The target is shikimate kinase from Bacillota.

Target sequence: MGKNIVLIGFMGTGKSTIGQRLARKLGMIFVDTDREIEKITGMTVAEIFRKHGEKRFRSEEKLLAHKLAQREGLIISCGGGMPLDPENMKVLGENGVIIGLKASPEDVFRRVMRKRHHRPLIDRELTLERLRAMMAEREKYYQCAHITVDTSTHGIEELVHKIILNLKEFCYGKG

Starting antibody Fv, numbered sequentially along each chain: VH: EVTLKESGPALVKPTQTLTLTCTFSGFKDPLIILYVGWIRQPPGKALEWLANIQGDDVKYYNPSLKNRLTISKDTSKNQVVLTMTNMDPVDTATYYCARVLPRGFTVWGQGTMVTVSS VL: DIQMTQSPSSLSASVGDRVTITCLASEDIFNNLAWYQQKPGKAPKLLIYAASNLESGVPSRFSGSGSGTDYTLTISSLQPEDFATYYCQQLFNQLFTFGGGTKVEIK

The complex structures here are predictions and the binding effects come from scoring their interfaces, so nothing is measured.

The first design makes the heavy R103Y mutation in CDR-H3, and it ranks far lower than the start. The arginine hydrogen-bonds to the backbone of G173, in the target's C-terminal tail, whereas the tyrosine variant cannot be placed on the target with confidence. A long, flexible donor may suit that backbone better than a stiff ring does. The start remains the running best.

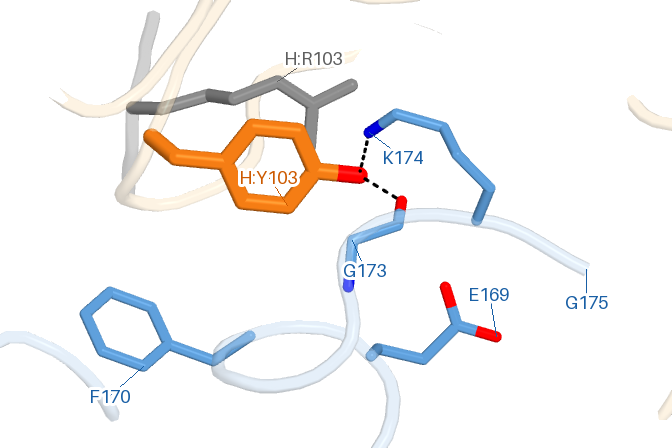
Heavy R103Y near target F170 and G173, with the old side chain gray, the new one orange and target residues blue. Each close-up shows one of several predicted models, with close polar atoms joined by dashes; the text goes by what most predictions agree on, which may be fewer bonds.

Heavy L31F in CDR-H1 together with heavy Q54L in CDR-H2 is predicted to be very harmful. Heavy L31 rests against target E158 and H161, and its backbone hydrogen-bonds to target N166. Heavy Q54 touches target T148 and bonds to its backbone, which a leucine side chain cannot do. The variant has no reliable pose, so the added bulk and the missing amide are both suspects. Neither mutation is kept.

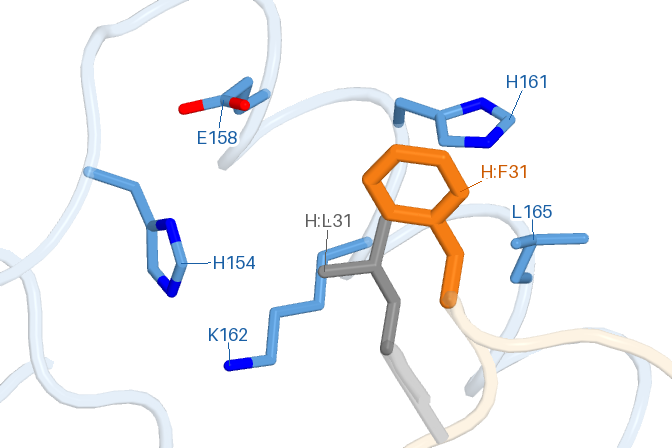
Heavy L31F beside target E158, H161 and L165.

With heavy I33Y in CDR-H1, the design ranks lower than the start. The isoleucine lies against K162 and N166 on a target helix, with a hydrogen bond from its own backbone to that asparagine. Tyrosine may be too large to sit so close, though the new complex is too uncertain to show it. Isoleucine stays.

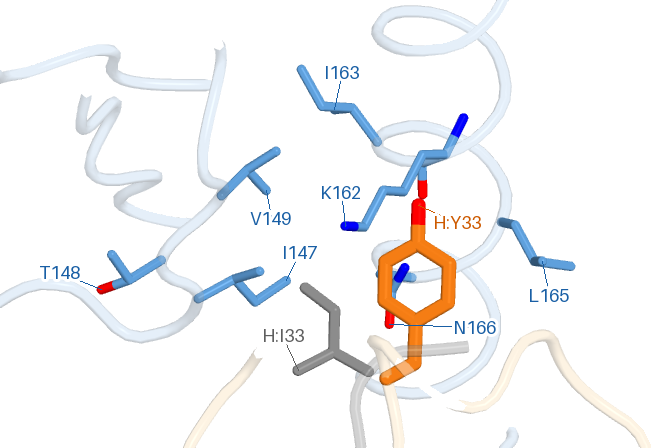
Heavy I33Y laid onto the earlier pose, near target I147, K162 and N166.

Combining heavy I32K with heavy Q54T ranks far lower, and the pair is dropped. Heavy I32 in CDR-H1 contacts target L165 and E169. Lysine might pair with that glutamate, but it also brings charge next to a leucine, while threonine may be too short to reach the target T148 backbone. No trustworthy pose emerges to separate these possibilities.

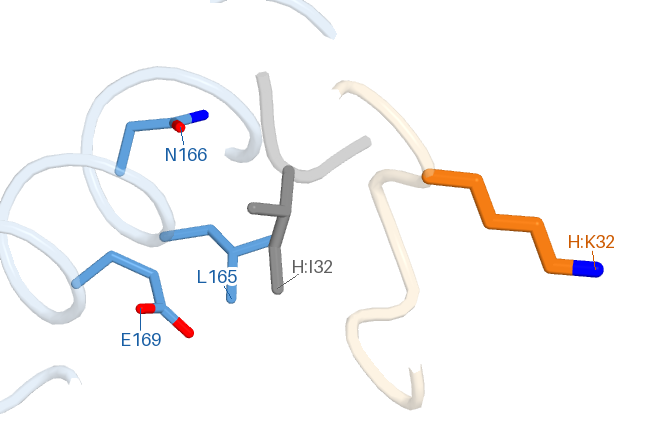
Heavy I32K laid onto the earlier pose, with target L165, N166 and E169.

Light N32R in CDR-L1 is predicted to be helpful. The asparagine has no consistent contact with the target, but arginine lies against C144 in a target loop and hydrogen-bonds to its backbone. The likely advantage is reach: both side chains carry donors, and the longer one spans the gap. This design becomes the running best.

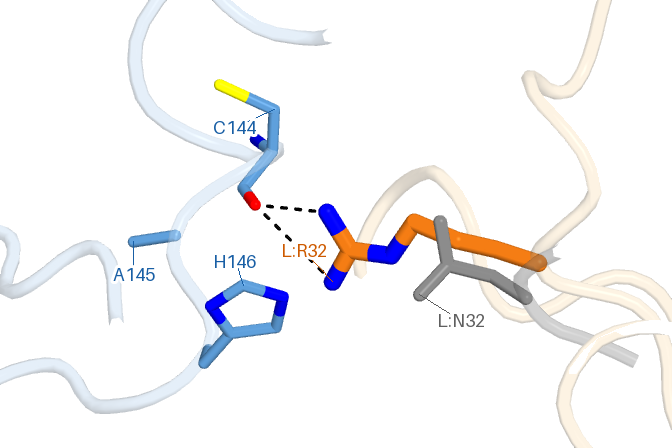
Light N32R next to target C144, A145 and H146.

Heavy Q54Y plus light R32L ranks far below that design. In the running best, heavy Q54 leans on target T148 and light R32 bonds to target C144. Leucine cannot supply that hydrogen bond, and tyrosine could crowd the target strand, but the variant's placement is uncertain and neither change can be blamed alone. Both are discarded.

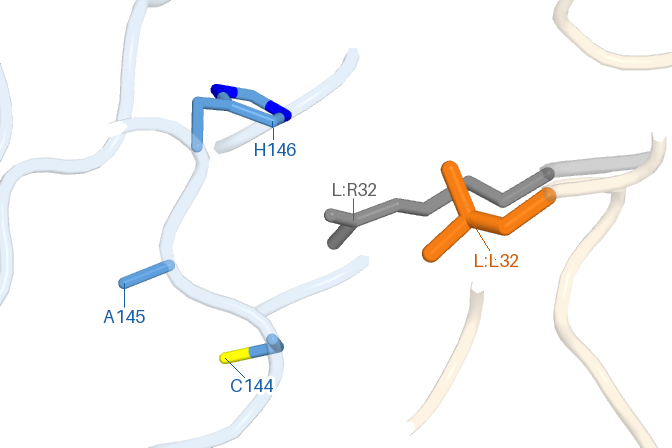
Light R32L with target C144, A145 and H146.

Heavy Y35F in CDR-H1 and heavy L101K in CDR-H3, made together, rank higher than the running best. Heavy position 35 gives up a hydrogen bond to the target T148 backbone, and its ring now nestles among target I147, N166, E169 and F170. The lysine keeps leucine's contact with target F170 while adding a salt bridge to target E169 and hydrogen bonds to the backbones of target E169 and G173. That fits lysine's build, a greasy stem with a charged tip.

The pose also shifts. Heavy Y60, R99 and P102 gain contacts with target T148, K174 and M1 respectively, while heavy D29 and I32 leave target L165 and heavy L31 loses its bond to target N166. Credit belongs to the pair, and both mutations carry forward.

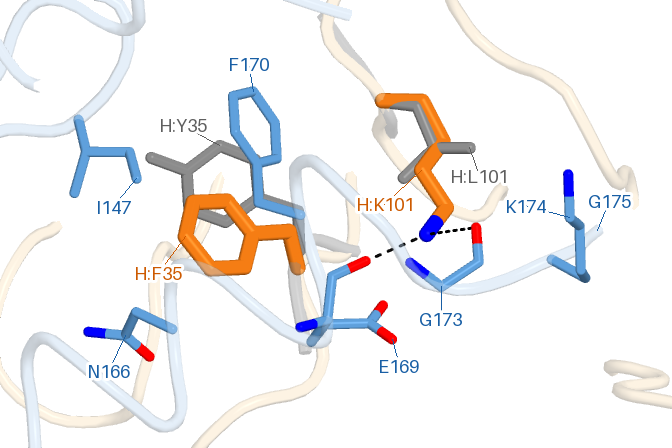
Heavy Y35F and L101K, with the old binder laid onto the new pose, near target I147, N166, E169, F170 and G173.

The next design pairs heavy F35Y with heavy P102F in CDR-H3, a combination predicted to be helpful. The restored tyrosine hydrogen-bonds to target N166 but no longer touches target I147. At heavy 102, proline contacts target M1 and F170, whereas phenylalanine contacts target F170 and C171 and forms a backbone-to-backbone hydrogen bond with the former. Proline has no backbone NH, so replacing it plausibly permits that bond. Heavy K101 also switches a backbone partner from target G173 to Y172. Both mutations enter the running best.

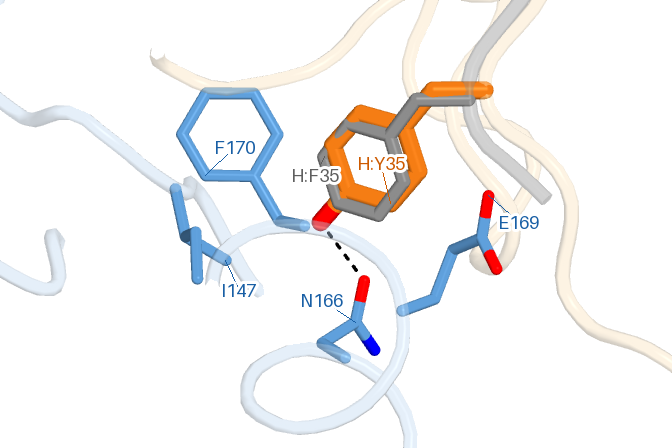
Heavy F35Y among target I147, N166, E169 and F170.

Heavy F102I is predicted to be harmless, ranking about level with the running best. Isoleucine preserves the backbone bond and the contacts with target F170 and C171, and adds target M1 and H146. Elsewhere, light D28 gains a salt bridge to target K90, heavy R103 reaches target M1, and heavy V58 leaves target T148. The tie suggests that either hydrophobic side chain serves here, and that extra contacts need not improve a design. Phenylalanine is retained.

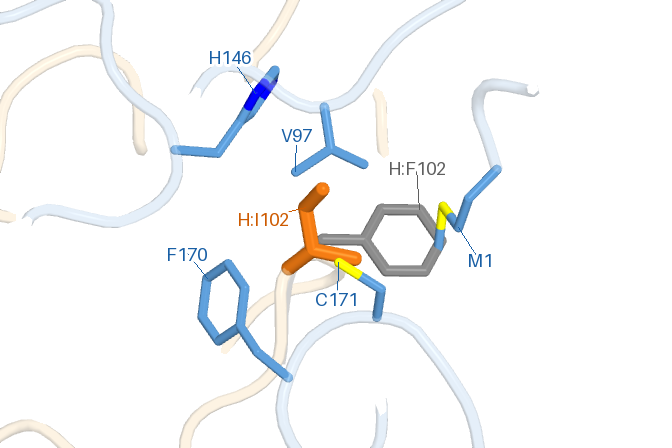
Heavy F102I beside target M1, H146, F170 and C171.

On its own, heavy Y35F ranks higher and becomes the running best. The hydrogen bond to target N166 disappears, but the ring regains target I147, and heavy F102 picks up target H146. Snug nonpolar packing seems to be worth more here than the hydroxyl's bond. This design also differs from the earlier heavy Y35F and L101K design only by heavy P102F, so that mutation can now be called helpful in the predictions too.

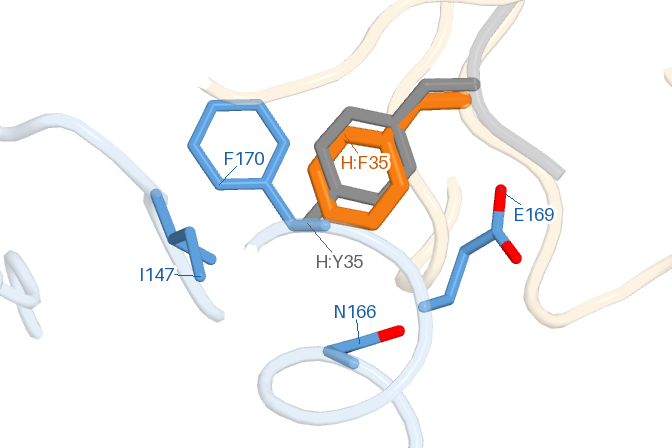
Heavy Y35F with target I147, N166, E169 and F170.

Heavy R99Y in CDR-H3 is predicted to be strongly harmful. Arginine forms a salt bridge with target E169 and touches the target's terminal G175. Tyrosine still contacts and hydrogen-bonds to the glutamate, but offers no charge. Heavy K101 also loses its bond to target Y172, and new contacts from heavy I33 and R103 do not compensate. The lost charge pair is the likeliest cause, and arginine stays.

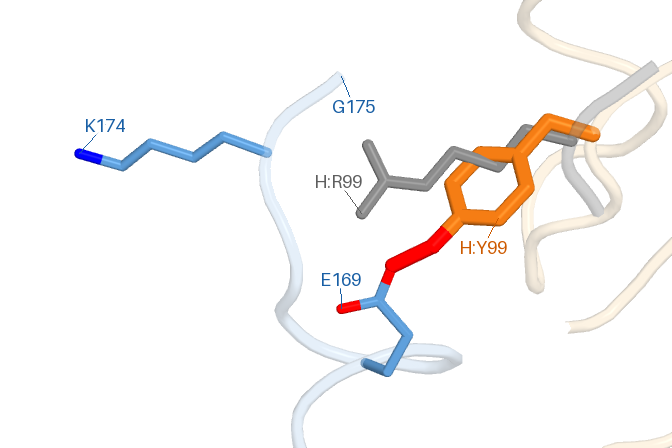
Heavy R99Y near target E169, K174 and G175.

A design with heavy F35Y and light Q94N in CDR-L3 ranks lower and is set aside. Tyrosine again trades target I147 for a bond to target N166, and heavy F102 loses target H146. The shorter amide at light 94 bonds to the backbone of target Q143 instead of A145. Since the tyrosine already ranks lower by itself, the effect of light Q94N is unresolved.

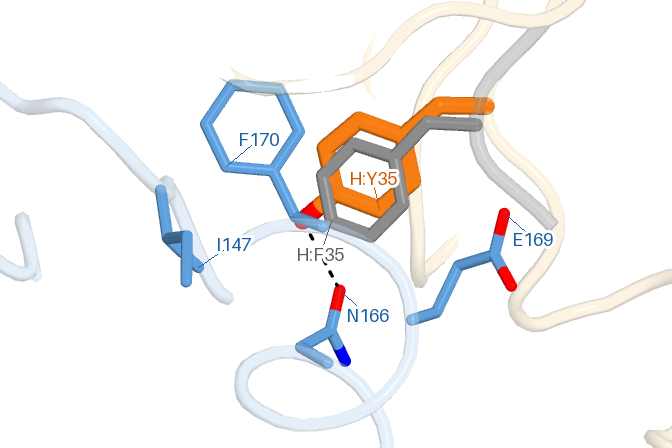
Heavy F35Y alongside target I147, N166, E169 and F170.

Making heavy F102R together with light R32N sends the design far lower in the ranking. The new arginine keeps the backbone bond to target F170, exchanges target H146 for M1, and bonds to the backbones of target G93 and G96. Light N32 once more has no steady partner. The pose moves, with light F92 sliding from target C144 to K90. Losing light R32 probably contributes, given its earlier benefit, but heavy F102R is never tested alone. Neither is adopted.

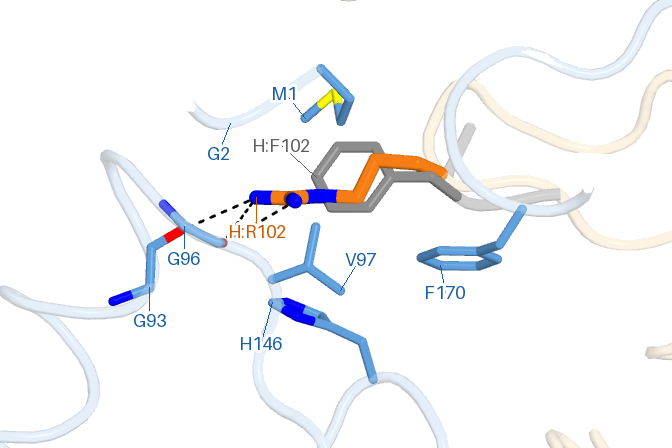
Heavy F102R near target M1, G93, G96, H146 and F170.

Light R32Y is predicted to be very harmful. Arginine bonds to the target C144 backbone and lies against target C144 and H146, while tyrosine bonds to the backbone of target G93 instead. Light F92 also loses target C144, light F30 gains target E94, and heavy K101 swaps target Y172 for G173. A hydrogen bond elsewhere apparently cannot replace the hold on the target's C144 loop, so the running best stands.

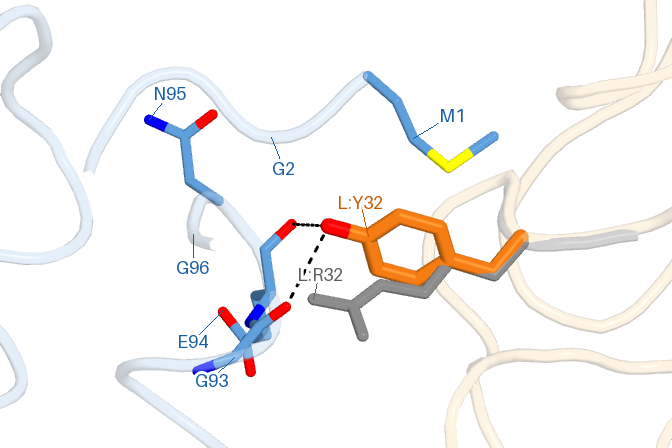
Light R32Y, with the old binder laid onto the new pose, near target G93, E94 and G96.

The best design overall carries heavy Y35F, L101K and P102F with light N32R. It ranks far higher than the start, and its interface is predicted with confidence.

Final sequence: VH: EVTLKESGPALVKPTQTLTLTCTFSGFKDPLIILFVGWIRQPPGKALEWLANIQGDDVKYYNPSLKNRLTISKDTSKNQVVLTMTNMDPVDTATYYCARVKFRGFTVWGQGTMVTVSS VL: DIQMTQSPSSLSASVGDRVTITCLASEDIFNRLAWYQQKPGKAPKLLIYAASNLESGVPSRFSGSGSGTDYTLTISSLQPEDFATYYCQQLFNQLFTFGGGTKVEIK

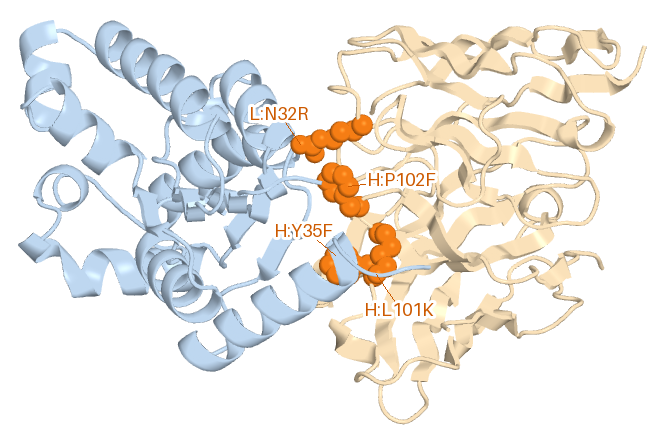
The whole final complex, with the target pale blue, the binder pale orange and side chains that differ from the start as orange spheres.

Against this target, the predictions favor positive charge and hydrophobic packing around target E169 and F170. Heavy R99 and K101 both pair with the glutamate. Heavy 35 does better as phenylalanine than as tyrosine, and heavy 102 suits a hydrophobic residue with a free backbone NH, either phenylalanine or isoleucine.

They also favor a long donor, arginine, at light 32 to reach the target C144 backbone. Light Q94 and heavy Q54 continue that backbone bonding at target A145 and T148, and heavy D56 pairs with target K162, though none of these three is tested alone.

The clearest things to avoid are tyrosine at heavy 99 or light 32 and, judging from the starting design, at heavy 33 or 103. The models also disfavor proline at heavy 102 and the short asparagine at light 32. Replacing heavy Q54 deserves caution, since every design that does so ranks far lower, although always with a second mutation present.